# A nanobody against a Flavobacterium HPt domain protein

The target is an HPt (histidine phosphotransfer) domain-containing protein from Flavobacterium, and the sequence shown may be just one domain of it. The binder is a nanobody of 119 residues, numbered sequentially rather than by an antibody scheme.

Target: MEKPNIEYINKLSRNEEVIKQKFIAVLKFELPIEVDAYYVSLHLKKWPQTMECIHKLKHKIAILGLENSYHLADEYEKSDPGSRKDLQLAFEKTLTLMLHFVNGI

Starting binder: QVQLVESGGGLVQAGGSLRLSCAASGIISSINEMGWYRQAPGKERELVAGIILRSGTTYYADSVKGRFTISRDNAKNTVYLQMNSLKPEDTAVYYCAAEDFYGGENAYWGQGTQVTVSS

Co-folded model of the target and the binder:
Amino acid sequence: MEKPNIEYINKLSRNEEVIKQKFIAVLKFELPIEVDAYYVSLHLKKWPQTMECIHKLKHKIAILGLENSYHLADEYEKSDPGSRKDLQLAFEKTLTLMLHFVNGI
Amino acid sequence: QVQLVESGGGLVQAGGSLRLSCAASGIISSINEMGWYRQAPGKERELVAGIILRSGTTYYADSVKGRFTISRDNAKNTVYLQMNSLKPEDTAVYYCAAEDFYGGENAYWGQGTQVTVSS
């Protein structure tokens, strides 16, 4: 089972604690905002804006080392309406996992 | 295991106001969003307003923007819909809804409260 982690952040920061904490602070600030924007656009049925939100969130998914969830998000972004619901549910579970993880680091 | 109970509906003249309440009980710690939907006779249920509980972010359908306000009390177990400048077109059964963190896999609905706006 795939788990979020900070291994990529450790590489980017070269394990320097000050730089690492700056990346984490940005993530803690940006992730909730981007998740809110996704849900607002989704519930208002503004699919182009929702796709933009999914695209931004894919970057955060990648930063947290969630390779399978990245590919699923890519499928969701490109999805047809008929196949979208299952992808949406899986994507939203990933968002909840990310929010929980980021809050705890 | 979330129960939603709506109140505050009724009959009101056009231009008037009503305040709907939705009290949530049960295992509410898992609830991510709450909102109001409405359904007029012969029409599909539609979003009216929503609130994301973790952030307080609100959003509205275009048809009610500027007239309706969704809010949450400090205890965060009750959400309200303040409906001002009511029109006959707002006549519907209003439903409170809640969704948990699992992407709507557990969506909860109240029984609905009738709002009737007379001309």
């Amino acid at each position: 089972m795939e788990k979020p982690n900070i291994e990529y952040i450790n590489k980017l920061s070269r394990n320097e604690e000050v730089i690492k904490q700056k990346f984490i602070a940005v993530l803690k600030f940006e992730l909730p905002i981007e998740v809110d924007a996704y849900y607002v656009s989704l519930h208002l049925k503004k699919w182009p804006q929702t796709m933009e939100c999914i695209h931004k969130l894919k970057h955060k998914i990648a930063i947290l080392g969630l390779e399978n969830s990245y590919h699923l998000a890519d499928e969701y972004e490109k999805s047809d309406p008929g196949s979208r619901k299952d992808l949406q549910l899986a994507f939203e579970k990933t968002l909840t996992l990310m929010l929980h993880f980021v809050n705890g680091i | 295991q979330v129960q939603l109970v709506e109140s505050g509906g009724g009959l009101v003249q056009a231009g008037g106001s009503l305040r709907l309440s939705c009290a949530a009980s049960g295992i509410i710690s898992s609830i991510n969003e709450m909102g109001w939907y409405r359904q007029a006779p012969g029409k599909e249920r539609e979003l009216v307003a929503g609130i994301i509980l973790r952030s307080g972010t609100t959003y509205y359908a275009d048809s009610v923007k500027g007239r309706f306000t969704i809010s949450r009390d400090n205890a965060k177990n009750t959400v309200y819909l303040q409906m001002n400048s009511l029109k006959p077109e707002d006549t519907a059964v209003y439903y409170c809804a809640a969704e948990d963190f699992y992407g709507g896999e557990n969506a909860y609905w109240g029984q609905g409260t009738q709002v009737t706006v007379s001309s």

The site is helical. One stretch of the target contributes P32, V35, D36, Y39, V40, H43 and L44, and another contributes L89, E92, K93, T96, L99 and H100.

All structures and binding outcomes here are computed predictions, not measurements. Each variant is made from the reference, the best design up to that point, and compared with it.

## 1. E33W/F101T

In the starting binder, E33 of CDR1 hydrogen-bonds to the target's H43 and lies against it, while F101 of CDR3 rests on the target's T96 and bonds to it through the backbone. Consider E33W/F101T, which tends to worsen predicted binding. W33 still covers H43 but makes no hydrogen bond, T101 loses its hold on T96, and the pose shifts. Either substitution could be responsible, and neither is kept.

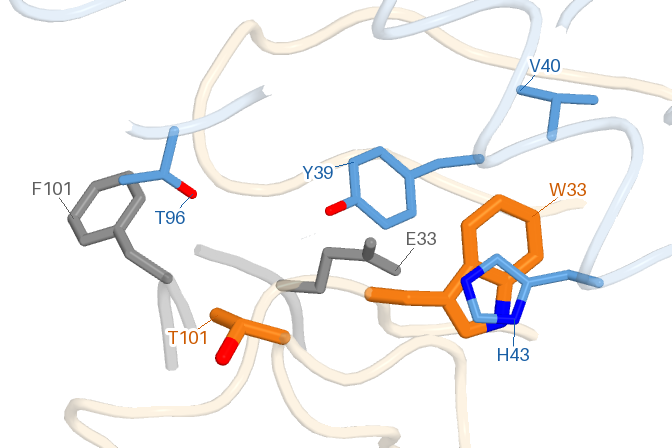
E33W/F101T with target Y39, V40, H43 and T96; in the close-ups, old side chains are gray, new ones orange and target residues blue. Each close-up shows one of several predicted models, with close polar atoms joined by dashes; the description keeps to bonds found in a majority of the models.

## 2. I31F/Y59W

The binder's I31, in CDR1, has no steady contact, whereas Y59, in CDR2, lies across the target's V40, H43 and L44. For the binder carrying I31F/Y59W, the predicted association is favored over the reference. W59 covers the same patch, and the binder's T57 now presses against the target's D36. F31 stays clear of the target, so the larger ring on a mostly nonpolar surface is the likelier cause, though it is not tested alone. This variant becomes the reference.

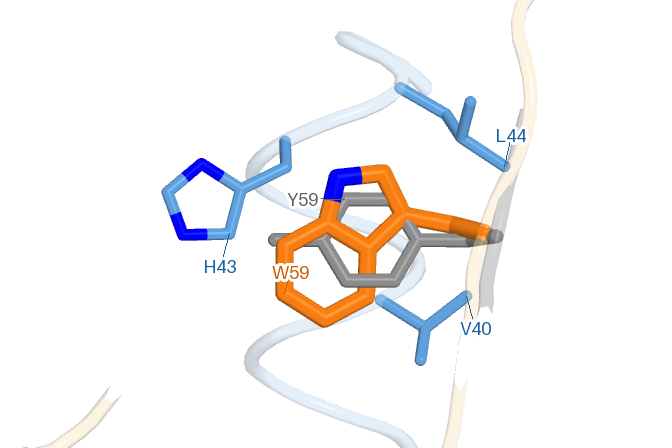
Y59W with target V40, H43 and L44.

## 3. F101E/Y102G

In CDR3, F101 holds the target's T96, while Y102 now only grazes the target's L89 and K93. Should F101E/Y102G be made, recognition is predicted to improve. E101 still rests on T96 and adds a hydrogen bond to the target's H100, and G102 takes over the backbone bond to T96. Glycine's flexibility may help the loop settle, but the credit belongs to the pair. Both are carried forward.

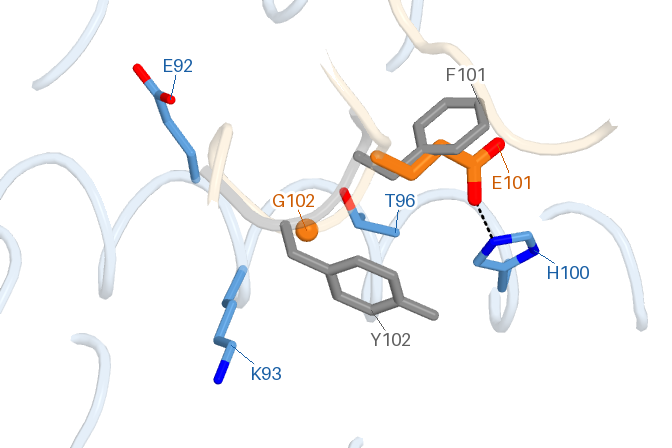
F101E/Y102G with target E92, K93, T96 and H100.

## 4. E33G

The binder's E33 both touches and hydrogen-bonds to the target's H43. What happens to predicted binding with E33G is that it goes down sharply. G33 makes no steady contact, and E101 loses its bond to the target's H100. The binder's E99 takes up H43 and its E105 pairs with the target's K85, without making up the loss. Removing the side chain probably leaves a gap at the interface.

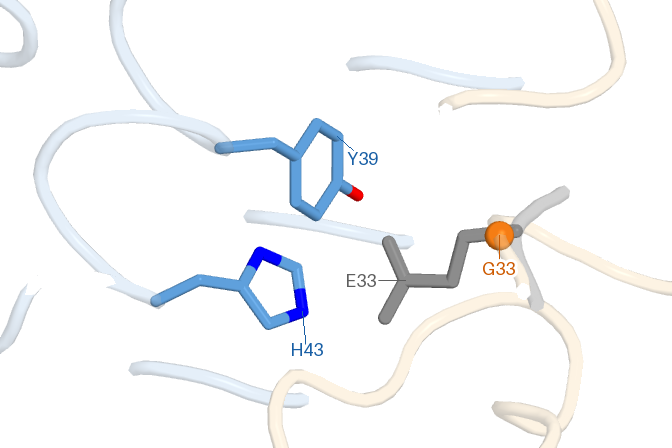
E33G with target Y39 and H43.

## 5. R54M

R54, in CDR2, forms a salt bridge with the target's D36 and leans on the target's L99. Introduced into this binder, R54M is a major setback for predicted binding. M54 engages neither residue, and the binder's T57 no longer presses on D36. Methionine is long and flexible but uncharged, which suggests that reach alone cannot replace the salt bridge.

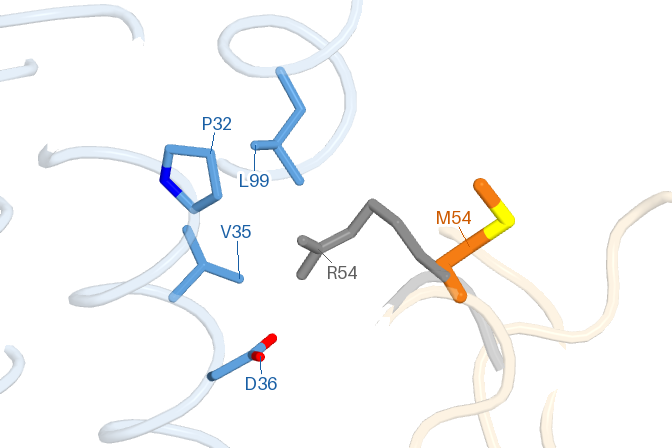
R54M with target P32, V35, D36 and L99.

## 6. G103R

G103, in CDR3, skims the target's L89, E92, K93 and T96. Consider G103R, which tends to weaken modelled binding. R103 only brushes L89 and forms no salt bridge with the nearby E92. The loop may depend on glycine's small size or backbone freedom here.

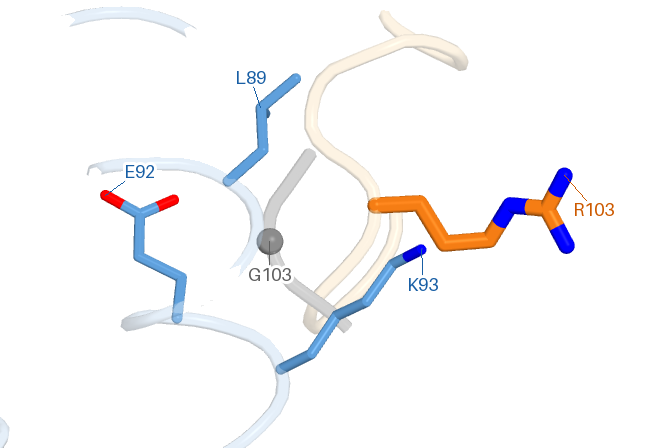
G103R with target L89, E92 and K93.

## 7. S55E/G102R

S55, in CDR2, hydrogen-bonds to the target's D36, and the backbone of the binder's G102 bonds to the target's T96. For the binder carrying S55E/G102R, the predicted association is strongly disfavored relative to the reference. The nanobody adopts a different pose, with E55 against T96 and R102 making no steady contact. Repulsion between glutamate and D36 is plausible, although G102R may contribute.

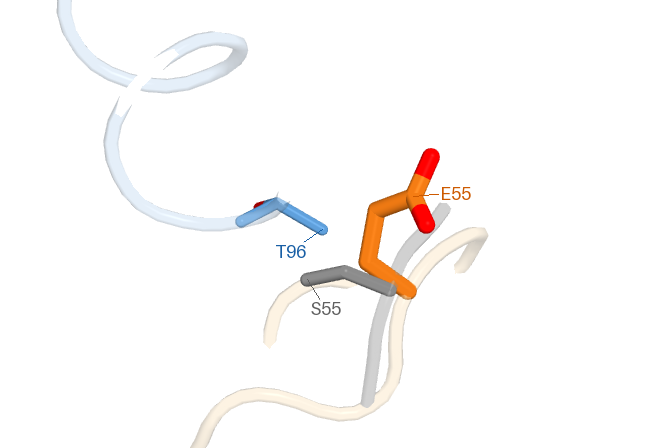
S55E with target T96, the old binder laid onto the new pose.

## 8. T57M/G103L

T57, in CDR2, sits against the target's D36 and hydrogen-bonds to it, while G103 lies lightly on the target's other helical stretch. Should T57M/G103L be made, recognition is expected to deteriorate severely. No reliable pose emerges, so there are no new contacts to interpret. Methionine lacks the hydroxyl that bonds to D36, but leucine could also disturb CDR3.

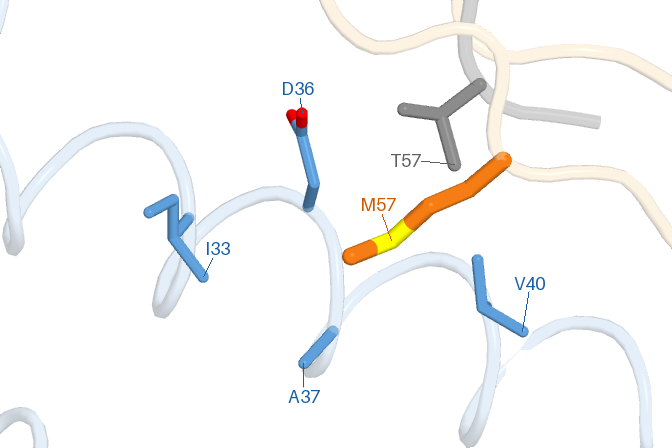
T57M with target I33, D36, A37 and V40.

## 9. N32S/G103F

N32, in CDR1, grazes the target's Y39, and the binder's G103 has only glancing contacts. With N32S/G103F, predicted binding goes down. S32 has no steady partner, and F103 merely brushes the target's L89 and E92. The binder's E105 gains contact with L89, while E101 loses its bond to the target's H100. The ring seems to find no pocket, though its effect cannot be separated from that of N32S.

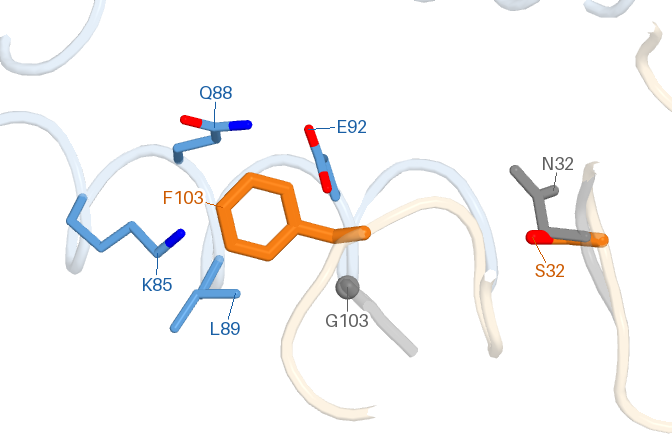
N32S/G103F with target K85, Q88, L89 and E92, the old binder laid onto the new pose.

## 10. R54Y

The binder's R54 spans the target's D36 and L99. Introduced into this binder, R54Y is a severe setback for predicted binding. The complex has no dependable pose. Tyrosine can donate a hydrogen bond, but its rigid, neutral ring is probably a poor stand-in for a flexible, charged side chain.

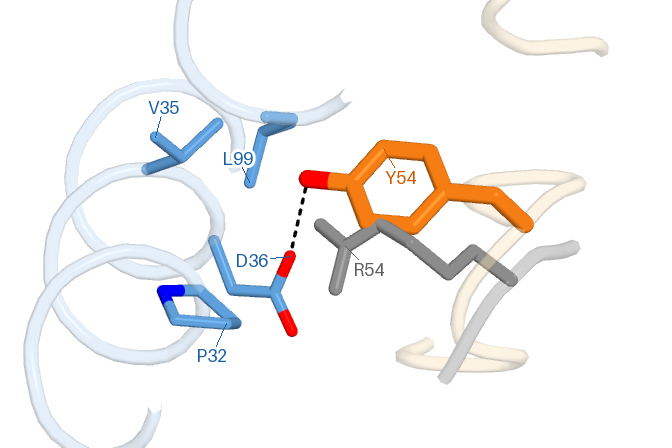
R54Y with target P32, V35, D36 and L99.

## 11. T57Y

The binder's T57 holds its hydroxyl close against the target's D36. Consider T57Y, which tends to worsen predicted binding greatly. Again the binder cannot be placed with confidence. Tyrosine keeps a hydroxyl but carries it much farther from the backbone, so this position probably needs small size as well as a donor.

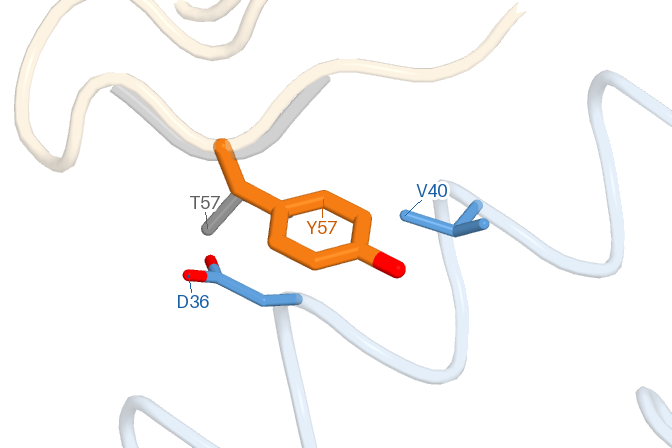
T57Y with target D36 and V40, the variant laid onto the earlier design's pose.

## 12. S55G/T57M

The binder's S55 and T57 both hydrogen-bond to the target's D36. For the binder carrying S55G/T57M, the computed association is heavily disfavored relative to the reference. No trustworthy pose is found. Removing both hydroxyls likely dismantles much of the network around the carboxylate, though the share of each is unknown.

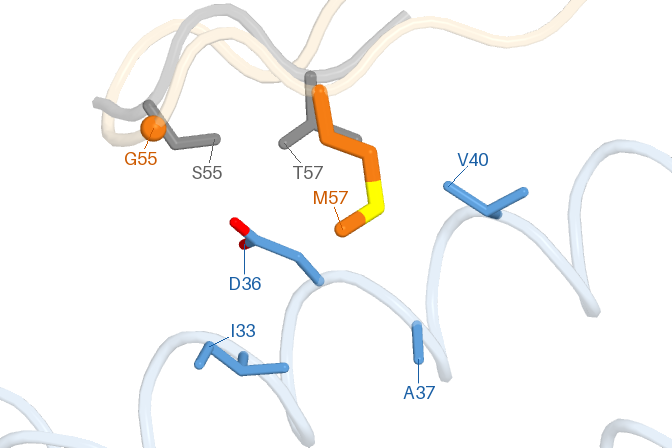
S55G/T57M with target I33, D36, A37 and V40.

## 13. S55T/G103V

The binder's S55 bonds to the target's D36, and G103 skirts the surface around the target's L89. Should S55T/G103V be made, recognition is predicted to deteriorate markedly. T55 keeps the bond and adds close contact with D36, V103 only grazes L89, and E101 loses its bond to the target's H100. The contacts do not explain so large a fall; either branched side chain might strain its loop.

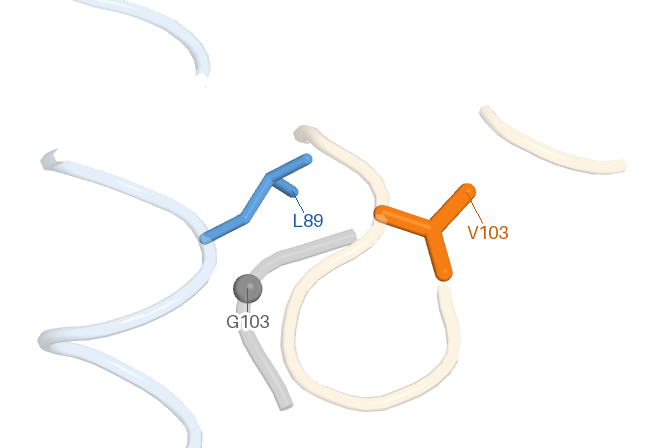
G103V with target L89, the old binder laid onto the new pose.

## 14. G103I

The binder's G103 passes close to the target's L89, E92, K93 and T96. What happens to modelled binding with G103I is that it goes down. I103 makes only faint contact with L89 and E92. Like arginine, this nonpolar side chain costs something on its own, which points to a preference for glycine rather than a problem of charge.

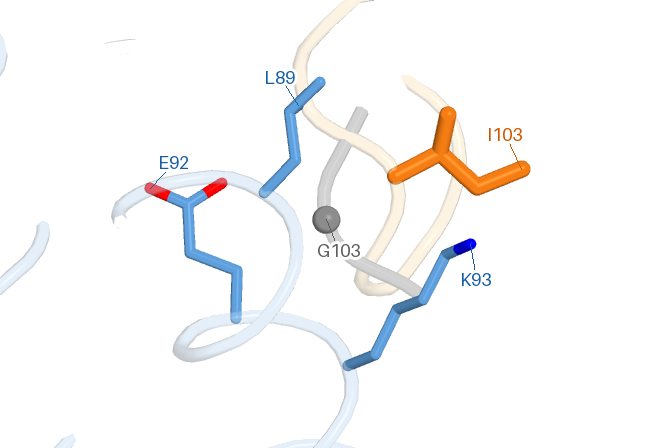
G103I with target L89, E92 and K93.

## 15. R54K

The binder's R54 pairs its positive charge with the target's D36 and touches L99. Introduced into this binder, R54K is a setback for predicted binding. K54 forms no steady contact, and E101 loses its bond to the target's H100. The decline is milder than with methionine or tyrosine, so charge probably helps, but the salt bridge seems to need arginine's longer reach and forked guanidinium group.

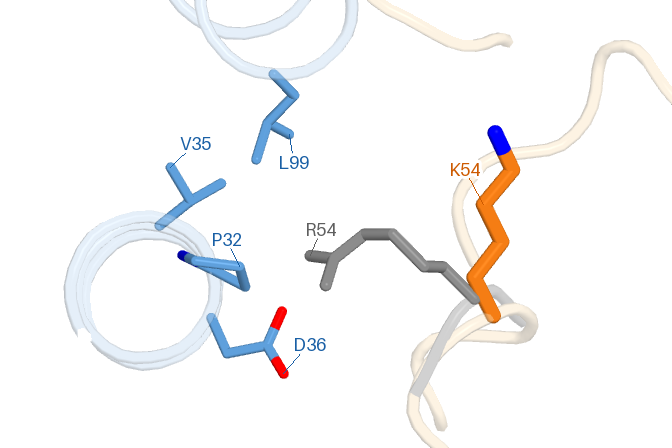
R54K with target P32, V35, D36 and L99.

## 16. E33I

In the reference, the binder's E33 still lies against the target's H43 and bonds to it. Consider E33I, which tends to improve predicted binding. I33 settles against the target's Y39, and the binder's E99, in CDR3, takes over the bond to H43. E101 loses its bond to the target's H100, which is evidently dispensable. Because E99 also reaches H43 in the glycine and tryptophan variants, the gain probably comes from isoleucine's nonpolar fit on Y39. This variant becomes the reference.

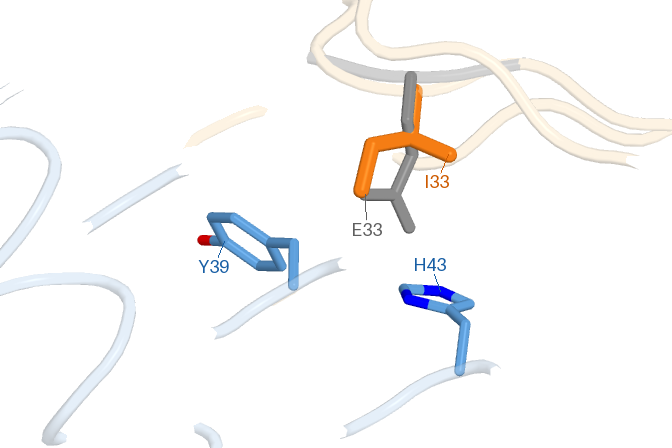
E33I with target Y39 and H43.

## 17. G102Y

The binder's G102 bonds to the target's T96 through its backbone. For the binder carrying G102Y, the predicted association is on par with the reference. The restored tyrosine rests on the target's K93, and the backbone bond to T96 passes to E101. The loop appears to have two comparable ways of holding T96, so glycine is not essential here. The reference keeps G102.

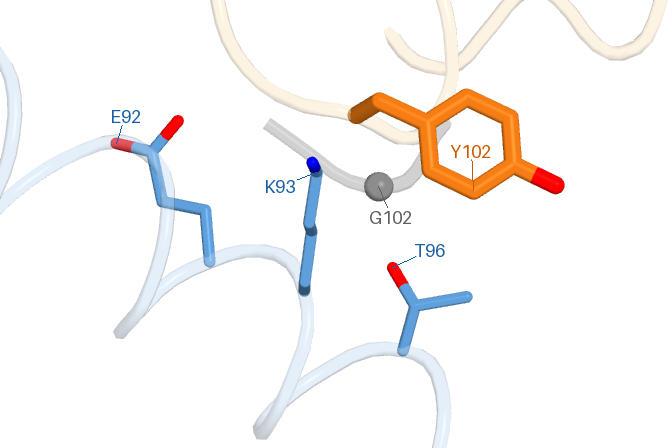
G102Y with target E92, K93 and T96.

## 18. W59H

The binder's W59 covers the target's V40, H43 and L44. Should W59H be made, recognition is expected to deteriorate sharply. H59 touches the same residues and adds a hydrogen bond to H43, and the binder's framework residues Y37 and L47 join the interface. However, I33, T57 and E101 lose their close fit on the target's Y39, D36 and T96, respectively. The smaller, more polar ring probably seats the whole binder less well.

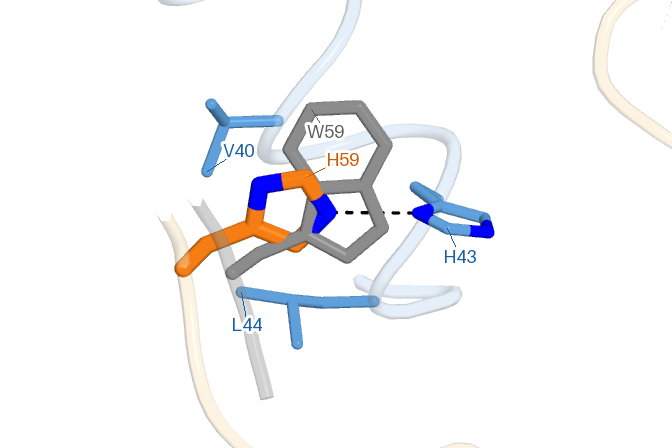
W59H with target V40, H43 and L44.

## 19. I52T

I52, in CDR2, lies against the target's D36. With I52T, predicted binding goes down. The shorter threonine only grazes D36, and its hydroxyl forms no bond to it. Isoleucine likely supplies useful bulk and may shield the neighboring polar contacts from water. The reference keeps I52.

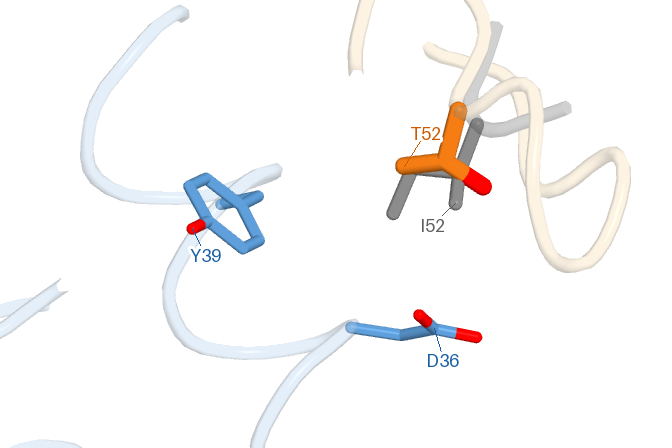
I52T with target D36 and Y39.

## What the target wants from a binder

The best design is variant 16, which carries I31F/E33I/Y59W/F101E/Y102G. It has a confidently modelled interface and is predicted to bind far better than the starting nanobody.

Final binder: QVQLVESGGGLVQAGGSLRLSCAASGIISSFNIMGWYRQAPGKERELVAGIILRSGTTWYADSVKGRFTISRDNAKNTVYLQMNSLKPEDTAVYYCAAEDEGGGENAYWGQGTQVTVSS

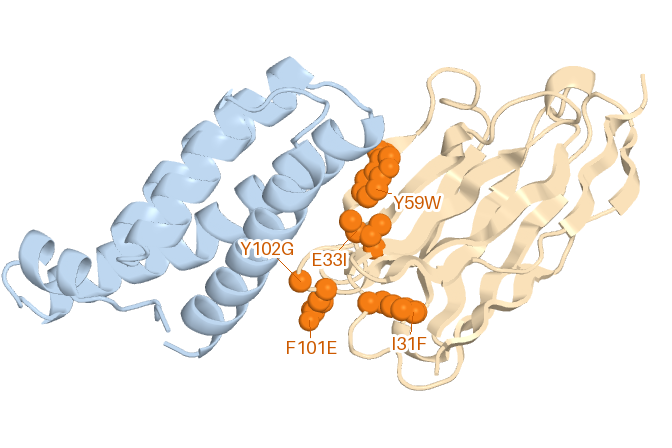
The final complex, with the target pale blue, the binder pale orange and side chains that differ from the start as orange spheres.

Above all, the predictions favor a CDR2 that surrounds the target's D36: arginine at 54 for the salt bridge, small hydroxyl side chains at 55 and 57 (serine and threonine, respectively), and isoleucine at 52 alongside. Every variant that alters this cluster fares worse, even with substitutions as conservative as R54K.

Nearby, they favor nonpolar cover, with a large aromatic at binder position 59 over the target's V40, H43 and L44, and isoleucine at 33 against the target's Y39. The binder's E99 then supplies the hydrogen bond to H43.

In CDR3, the favored designs rest E101 on the target's T96 and bond to that residue through the backbone, with either glycine or tyrosine at 102.

The predictions argue against replacing R54, adding bulk at 57, stripping the side chain from 33, putting histidine at 59 or giving 103 a side chain. An extra hydrogen bond is not predicted to compensate for a looser fit elsewhere.